The binder covered a largely polar surface of a DUF4263 domain-containing protein from Rhizobium: a strand and its adjoining turn, two acidic loops, and the ends of two helices, one at the C-terminus of the modelled chain. All structures and binding outcomes here were computed, and none was tested by experiment.

Target sequence: MERHVRTMLKLREIDRNFKRRSFNDGVYSATFPFVELANDKPVKILKPIYLGQDDPSRILDHGNKWLFTVNRLKQLLPRDIVFAVEGPTGQSSRRRAFQEAIDQFRASDIQVVDATREHELLEAVRS

The starting design was a 66-residue minibinder with three helices: NSISAEEVRRRIRSKKERIARLKDPKLALNVAGRMLNLAQANPGISPEEIKEIKRIYMRAQKLAAQ

A model of the two together, with the target as the first chain:
């Protein structure tokens, strides 16, 4: 997932604007692989997230981890946060869990794009 | 490497246009919040322009609260 997004950014020669960066509120710490800067200040986060785990509970657990992370570190993060997601194939219960996670991300003002759709990803990166 | 001041201005202009066309007030508020955050991170944006962006954001807040 992260490697695929990095490759796409390199082919478009925009990877140089993104850095791996950690945020820490004194208790909780997390690292984001793609942080875009303006005047050396974070202005956009792009986080690839795989949500195709084998069962619905693991999909929700993984989504909830990243939702918690964003909400916990909210005062330190830029407002422009994009999750590039890859969802499950086939099974309807896993698709339902995936949709629930996506709805929760959007309810927290996180932009969600399909990581497998290059045009959507590039549009979000460039906006 | 940081995105250029010119790219920042392009993105702000694009977001203003999108806010003007959006019918969903919660989505317009989200775009306005992202615009304000981006503008405040860039010292090349004039105080007058920051005030305009803040007014857009405050109006979007009011509409989304209805």
């Amino acid at each position: 997932m992260e490697r695929h997004v990095r490759t796409m950014l390199k082919l478009r020669e925009i990877d140089r604007n993104f850095k791996r960066r950690s945020f820490n509120d004194g208790v909780y710490s997390a690292t984001f692989p793609f942080v875009e800067l303006a005047n050396d200040k974070p202005v956009k986060i792009l986080k690839p997230i795989y949500l195709g785990q084998d069962d619905p509970s693991r999909i929700l657990d993984h989504g909830n981890k990243w939702l918690f992370t964003v909400n916990r570190l909210k005062q330190l993060l830029p407002r422009d946060i994009v999750f590039a997601v890859e969802g499950p194939t086939g099974q309807s219960s896993r698709r339902r869990a995936f949709q629930e996670a996506i709805d929760q991300f959007r309810a927290s003002d996180i932009q969600v794009v399909d990581a497998t759709r290059e045009h959507e990803l590039l549009e979000a990166v460039r906006s | 490497n940081s995105i250029s001041a010119e790219e920042v201005r392009r993105r702000i202009r694009s977001k203003k246009e999108r806010i003007a066309r959006l019918k969903d007030p919660k989505l317009a508020l989200n775009v306005a919040g992202r615009m304000l955050n981006l503008a405040q991170a860039n010292p090349g944006i004039s105080p007058e322009e920051i005030k305009e962006i803040k007014r857009i954001y405050m109006r979007a807040q009011k509409l989304a609260a209805q």

Its N-terminal loop lay along the target's strand at Glu36 to Ala38, helix 1 reached the target's C-terminus, and helix 2 faced the target's Arg79, Asp80 and Asp109. Each trial mutated the binder and was compared with the working design, the best up to that point.

## Trial 1: Ile3Met, Tyr57Phe

Ile3, in the N-terminal loop, packed against target Asn17, Glu36 and Ala38 and shared a backbone hydrogen bond with target Leu37. Tyr57, on helix 3, hydrogen-bonded to target Arg79. The predicted consequence for complex formation was a loss. Methionine kept the backbone bond but left target Asn17, while phenylalanine, lacking a hydroxyl, only grazed target Arg79. Either could have been responsible.

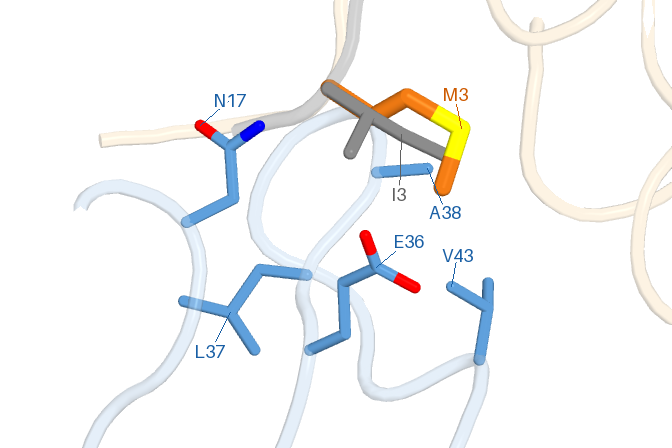
Ile3Met beside target Asn17, Glu36, Leu37 and Ala38, with the old side chain gray, the new one orange and target residues blue. In every panel, a dashed line is a polar contact in that particular model; some don't hold up in repeat predictions, and the text doesn't count them.

## Trial 2: Asn30Gln, Arg34Asn

On helix 2, Asn30 hydrogen-bonded to target Asp109. Arg34 formed a salt bridge with target Asp80 and hydrogen bonds to target Ile81, Asp109 and Gln111. The variant was predicted to bind more strongly and became the working design. The longer Gln30 packed against target Asp109 and bonded to its backbone, while Asn34 simply rested on target Asp80. Binder Gly33 gained a backbone bond to target Arg79, and Tyr57 lost its bond there. With so many polar contacts gone, the gain had no obvious explanation, though the shorter residue at 34 may have let the helix settle better.

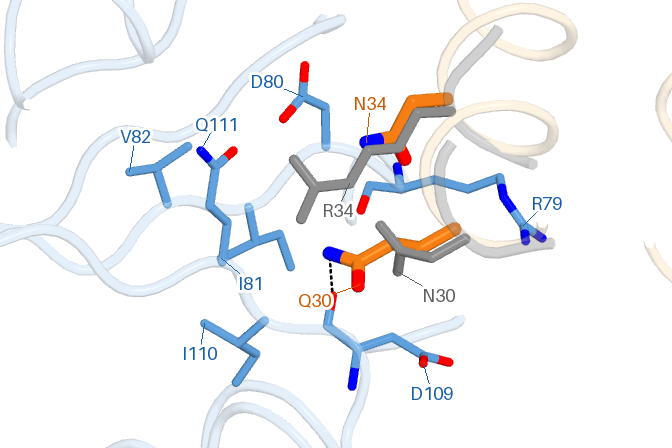
Arg34Asn and Asn30Gln near target Arg79, Asp80, Asp109 and Gln111.

## Trial 3: Ser2Asn

Ser2, in the N-terminal loop, packed against target Leu37 and Ala38 and hydrogen-bonded to target Asp40. With Ser2Asn, the binder's predicted hold was essentially unchanged, and serine stayed. Asparagine kept these contacts and added target Asn39, suggesting that either small polar residue could serve this turn.

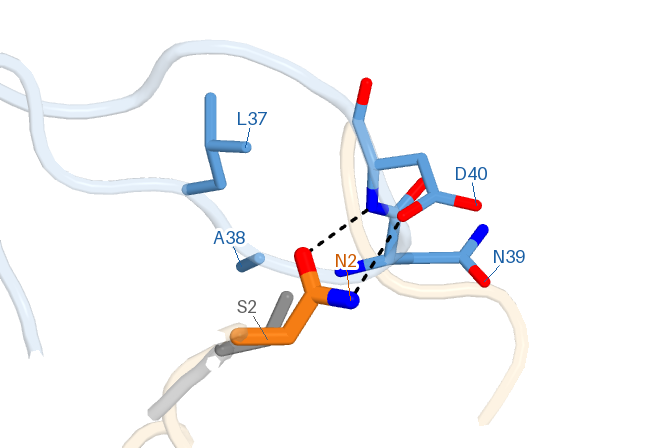
Ser2Asn against target Leu37, Ala38, Asn39 and Asp40.

## Trial 4: Arg11Pro, Asn37Arg, Leu38Asp, Tyr57Leu

Arg11, on helix 1, formed a salt bridge with target Glu36. On helix 2, Asn37 bonded to the backbone of target Arg79 and Leu38 packed against target Val43. Tyr57 only brushed target Arg79. The computed effect on complex formation was a large loss. The binder took a different pose, with Asp38 pairing with target Arg117 and the other three new residues making no lasting contact. Proline in a helix and a charge replacing a hydrophobic contact were both plausible causes.

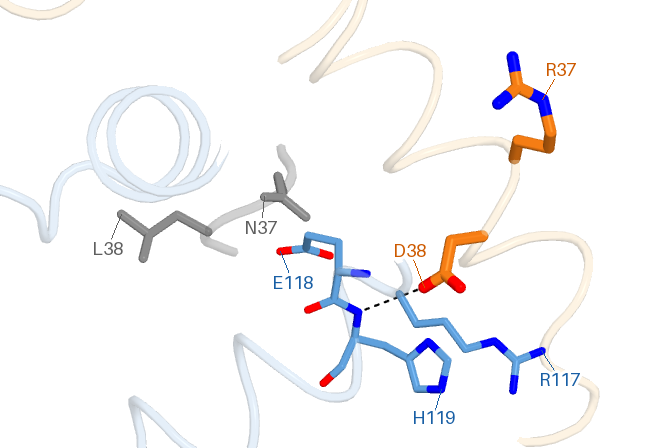
Leu38Asp and Asn37Arg in overlaid binders, with target Arg117, Glu118 and His119.

## Trial 5: Ile3Tyr, Glu7Asn, Arg10Glu, Pro43Asp

Ile3 lay on the target's strand. On helix 1, Glu7 grazed target Arg126 and Arg10 bonded to that residue's backbone, while Pro43, in the loop after helix 2, rested on target Asn39. The variant was predicted to bind far less strongly. No reliable pose emerged. Glutamate cannot donate arginine's hydrogen bond, but the four mutations could not be judged separately here.

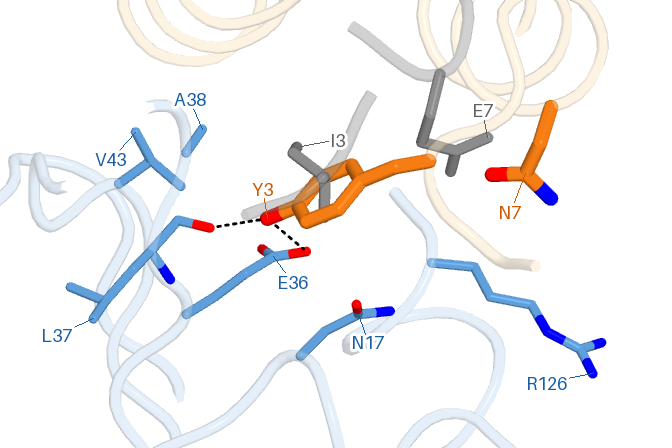
Ile3Tyr and Glu7Asn with target Asn17, Glu36, Ala38 and Arg126.

## Trial 6: Lys15His

Lys15, on helix 1, hydrogen-bonded to the backbone of target Ser127. With Lys15His, the modelled grip stayed about the same, and lysine was retained. Histidine packed against target Ser127 instead, and binder Gly33 lost its bond to target Arg79. Neither hydrogen bond appeared essential.

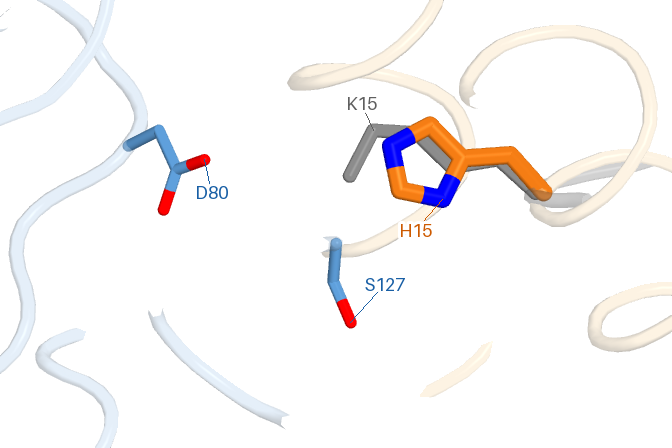
Lys15His near target Asp80 and Ser127.

## Trial 7: Glu7Asp, Ala41Tyr

Glu7 lightly touched target Arg126, and Ala41, at the end of helix 2, packed against target Lys41. The predicted result for the complex was a large loss. Asp7 made no stable contact. Tyr41 added contacts with target Asn39 and Val43, but binder Lys15 and Asn37 lost their bonds to the target backbone. The bulky ring may have shifted the binder, although it was not tested alone.

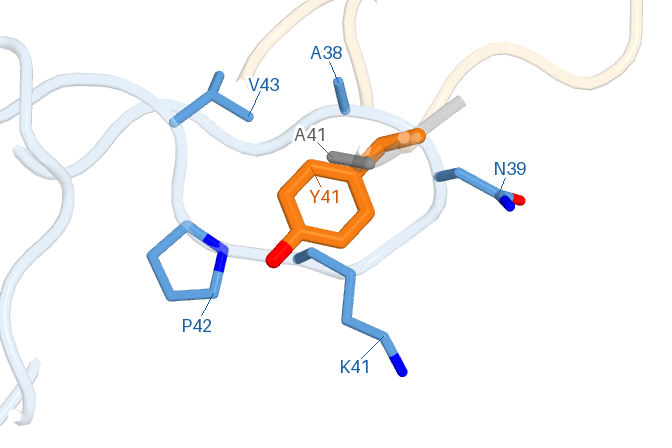
Ala41Tyr among target Ala38, Asn39, Lys41 and Val43.

## Trial 8: Arg11Lys, Gln40Glu, Ala41Ser, Tyr57Trp

Arg11 paired with target Glu36, close to the like charge of target Lys44. Gln40 (helix 2) skimmed target Lys41, Ala41 packed against it, and Tyr57 grazed target Arg79. The variant was expected to bind less strongly. Lys11 kept the salt bridge and gained backbone bonds at the target's C-terminus, and binder Lys15 came near both target Asp80 and Lys44. However, Glu40 and Trp57 lost touch, Ser41 made only glancing contacts, and binder Asn37 lost its bond to target Arg79. Looser seating of helix 2 may have outweighed the additions.

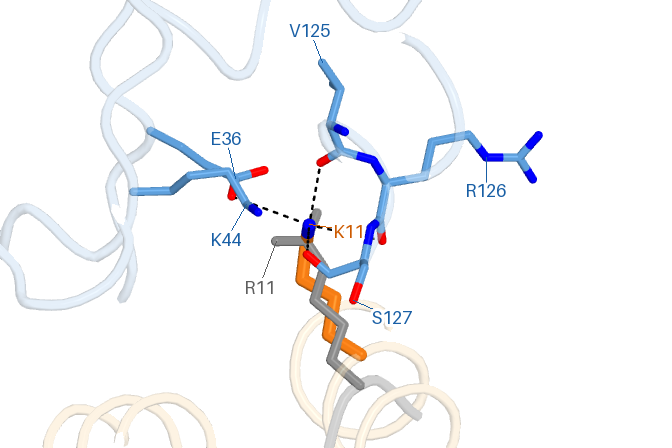
Arg11Lys with target Glu36, Lys44, Val125, Arg126 and Ser127.

## Trial 9: Ile3Asn, Arg11Leu, Lys15Ile, Gly33Lys

Ile3 packed on the target's strand, Arg11 and Lys15 engaged target Glu36 and Ser127, and Gly33, on helix 2, made a backbone bond to target Arg79. With these mutations, the predicted hold loosened greatly. The binder could not be placed with confidence. Hydrophobic packing at 3 and the positive charges at 11 and 15 had been removed together, so no single cause stood out.

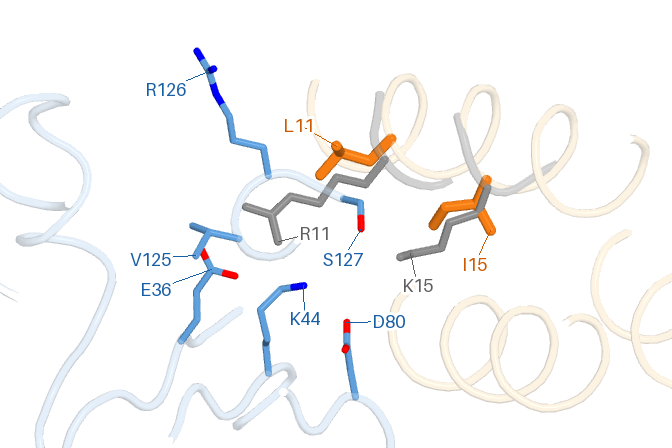
Arg11Leu and Lys15Ile in overlaid binders, near target Glu36, Lys44, Asp80 and Ser127.

## Trial 10: Ile3Tyr

Ile3 sat among target Asn17, Glu36 and Ala38, its backbone paired with target Leu37. The computed consequence of this one mutation was a large loss in complex formation. No dependable pose remained, so Ile3Tyr alone could have accounted for trial 5. Since designs with methionine or asparagine here had also fared worse, the site probably suited a compact, branched hydrophobic side chain.

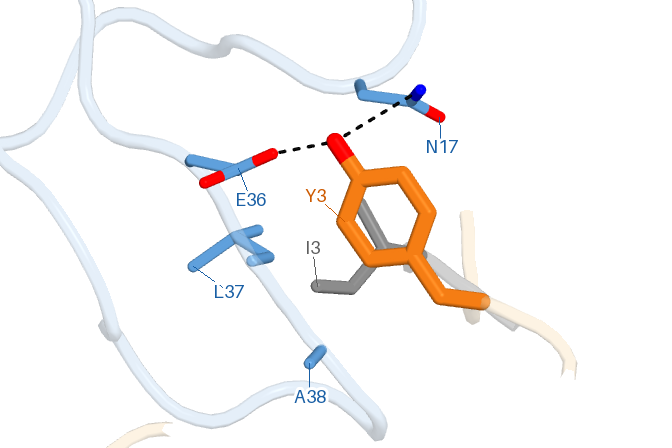
Ile3Tyr beside target Asn17, Glu36, Leu37 and Ala38.

## Trial 11: Lys15Ile, Gly33Asp

Lys15 bonded to target Ser127, and the backbone of Gly33 bonded to target Arg79. The variant was predicted to bind much more weakly. Its position on the target was uncertain. Histidine had been tolerated at 15, so losing lysine alone was an unlikely explanation. Isoleucine may have been too nonpolar there, or a side chain at 33 may have crowded the target's loop, and either would also fit trial 9.

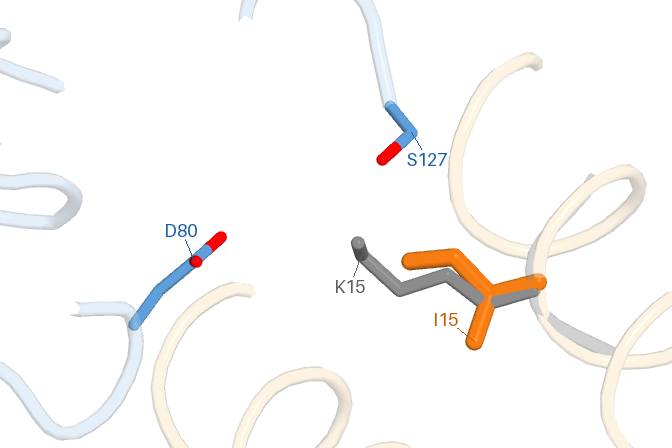
Lys15Ile in overlaid binders, with target Asp80 and Ser127.

## Trial 12: Ala32Val, Asn34Lys, Asn37Phe, Ala41Gly

All four positions lay on helix 2. Ala32 had no lasting target contact, while Asn34, Asn37 and Ala41 met target Asp80, Arg79 and Lys41, respectively. The modelled hold loosened. Val32 stayed clear, and Lys34 gained a salt bridge with target Asp109. Phe37 packed against target Pro78 and Arg79 without the backbone bond, Gly41 hardly touched, and binder Ser2, Gln30 and Gly33 each lost a hydrogen bond. New charge pairing apparently did not make up for these losses.

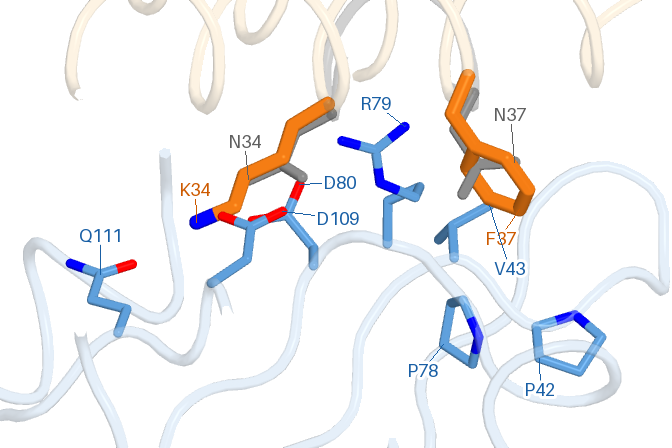
Asn37Phe and Asn34Lys near target Pro78, Arg79, Asp80 and Asp109.

## Trial 13: Asn37Gln

Asn37 packed against target Arg79 and hydrogen-bonded to its backbone. The predicted consequence for complex formation was a gain, and Gln37 entered the working design. Glutamine kept the bond and also packed against target Pro78, although binder Gly33 lost its backbone bond. The extra methylene probably provided the reach that phenylalanine had shown while preserving the amide's hydrogen bonding.

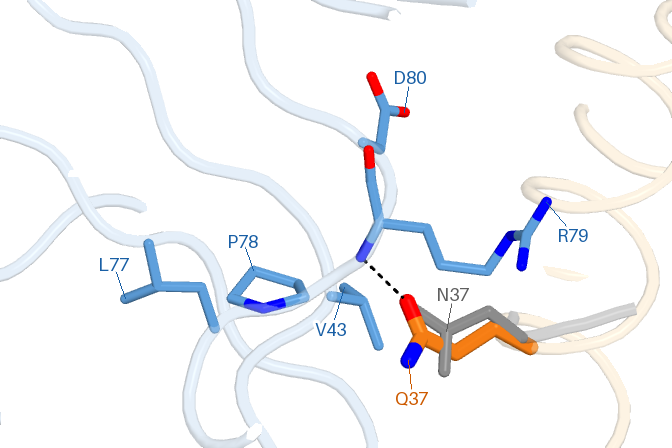
Asn37Gln against target Pro78, Arg79 and Asp80.

## Trial 14: Ser2Asn, Ser14Leu, Asn42Gln, Lys51Ala

Ser2 packed against target Leu37 and Ala38 and bonded to target Asn39 and Asp40. Ser14 (helix 1), Asn42 (loop) and Lys51 (helix 3) made no persistent target contact. The variant was predicted to bind more strongly, and all four mutations were carried forward. Asn2 kept the hydrogen bonds and moved its packing from target Leu37 to Asn39, Gln42 grazed target Ala38, and Leu14 and Ala51 stayed clear. These contacts explained little, since Ser2Asn alone had been neutral. Leucine and alanine favor helices and may have steadied the binder's fold.

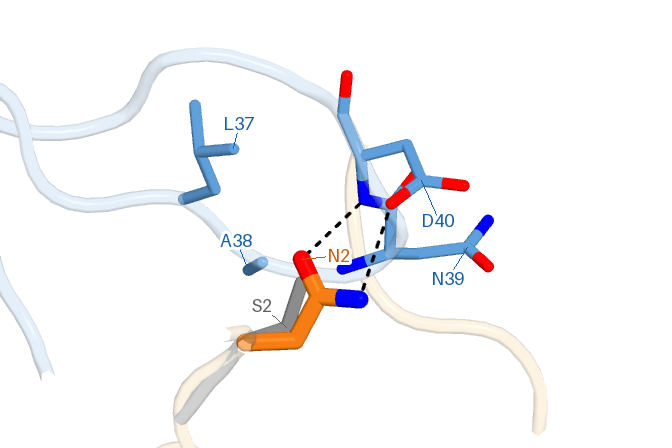
Ser2Asn alongside target Leu37, Ala38, Asn39 and Asp40.

## Trial 15: Arg10Lys, Gln30Ser, Leu38Gly, Pro43Trp

Arg10 and Gln30 bonded to the backbones of target Arg126 and Asp109, while Leu38 and Pro43 packed against target Val43 and Asn39. With these mutations, the computed grip weakened sharply. No convincing pose was found. Shortening both 30 and 38 may have stripped helix 2 of support, but the other two mutations could also have contributed.

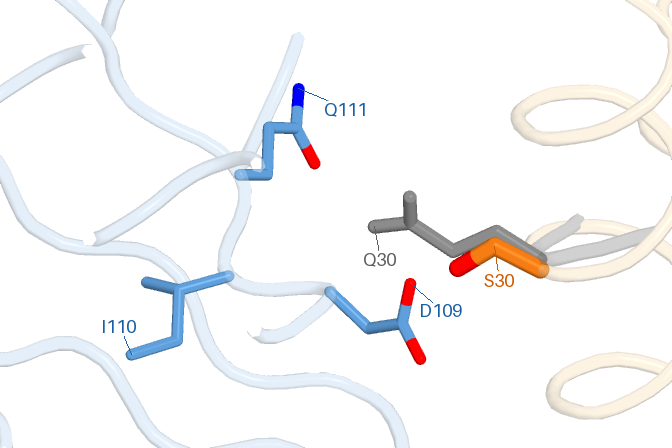
Gln30Ser in overlaid binders, near target Asp109, Ile110 and Gln111.

## Trial 16: Glu7Ala, Arg11His, Asn34Gln, Gln37Met

Glu7 grazed target Arg126, Arg11 paired with target Glu36, and Asn34 and Gln37 covered the target's Pro78 to Asp80 loop. The predicted effect on the complex was a large loss. The binder moved to another surface, with His11 and Gln34 bonding to target Asp61, Met37 packing against target Leu67 and Phe68, and Ala7 out of contact. Removing both the salt bridge at 11 and the amide at 37 may have released it from the original site.

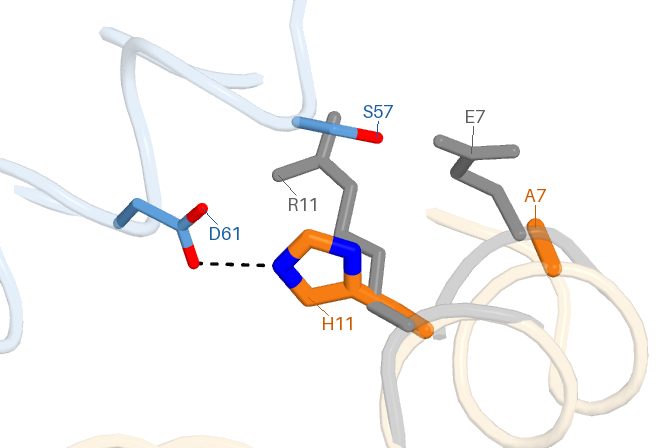
Arg11His and Glu7Ala in overlaid binders, with target Ser57 and Asp61.

## Trial 17: Pro43Val

Pro43, in the loop after helix 2, packed against target Asn39. The variant was predicted to bind about as strongly, and proline stayed. Valine only brushed target Asn39, but binder Ala41 gained a backbone bond to it, which may have compensated.

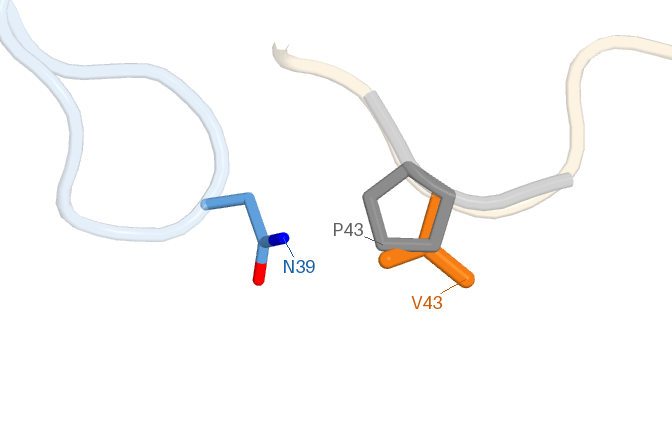
Pro43Val next to target Asn39.

## Trial 18: Gln30Tyr, Gln40Asp

Gln30 packed against target Asp109 and bonded to its backbone, while Gln40 skimmed target Lys41. With this pair, the predicted hold slackened. Tyr30 kept the packing without the bond, Asp40 remained marginal, and binder Lys15 lost a salt bridge it had by then formed with target Asp80. The missing polar contacts were a likely cause, though neither mutation was isolated.

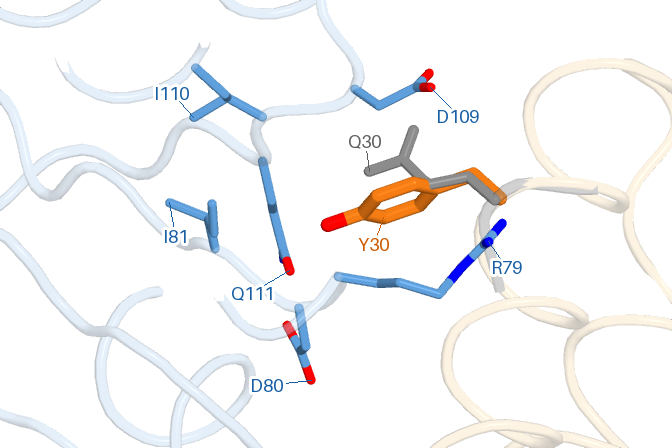
Gln30Tyr near target Arg79, Asp80, Asp109 and Gln111.

## Trial 19: Asn2Gln, Glu7Met

Asn2 packed against target Ala38 and Asn39 and bonded to target Asn39 and Asp40, while Glu7 lightly touched target Arg126. The modelled consequence for complex formation was a loss. Gln2 kept the hydrogen bonds, with its packing spread over target Leu37, Asn39 and Asp40, and Met7 merely grazed target Asn17. The contacts did not clearly explain the decline.

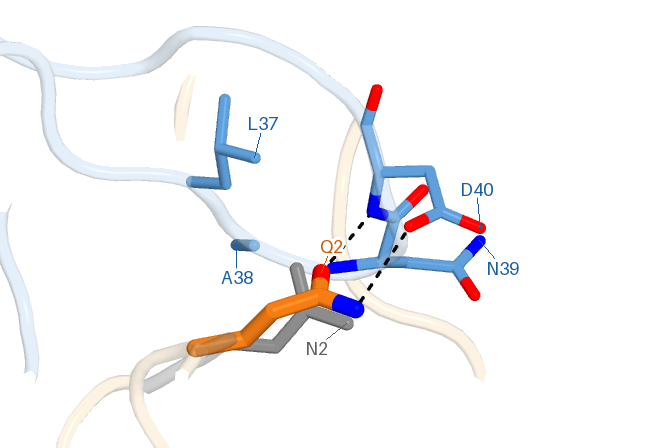
Asn2Gln with target Leu37, Ala38, Asn39 and Asp40.

## The final design

The best design came from trial 14 and carried Ser2Asn, Ser14Leu, Asn30Gln, Arg34Asn, Asn37Gln, Asn42Gln and Lys51Ala. It was predicted to bind far better than the starting design, with a confidently modelled interface.

Final sequence: NNISAEEVRRRIRLKKERIARLKDPKLALQVAGNMLQLAQAQPGISPEEIAEIKRIYMRAQKLAAQ

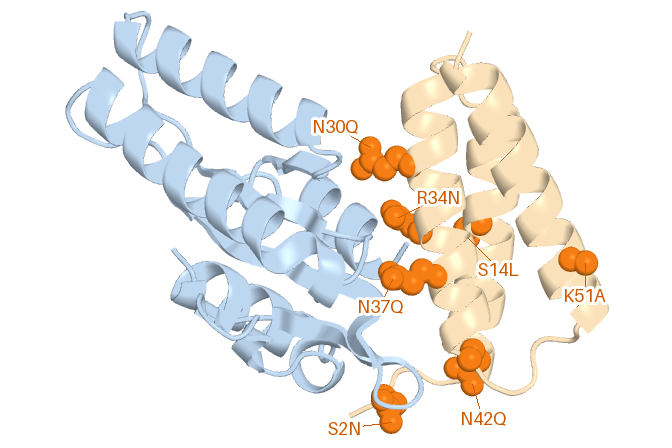
The whole final complex, with the target pale blue, the binder pale orange and side chains that differ from the start as orange spheres.

## What the target wants from a binder

At the target's strand and turn, the predictions favored isoleucine at binder position 3, with its backbone paired to target Leu37, and serine or asparagine at 2 to bond with target Asn39 and Asp40. On helix 1, they favored Arg10 and Arg11 facing target Arg126 and Glu36, with lysine or histidine at 15 beside target Ser127.

On helix 2, the favored designs used neutral amides against the target's charged loops: Gln30 at target Asp109, Asn34 at target Asp80 and Gln37 at target Pro78 and Arg79. Leu38 and Ala41 supplied nonpolar packing against target Val43 and Lys41, and position 43 accepted proline or valine.

The clearest thing to avoid was tyrosine at 3. Predictions were also poorer whenever Glu7, Arg10, Arg11, Gly33, Leu38 or Ala41 was replaced, though always alongside other mutations. Added salt bridges did not ensure a predicted gain, and the best-supported improvement came from an amide long enough to pack against the target while still bonding to its backbone.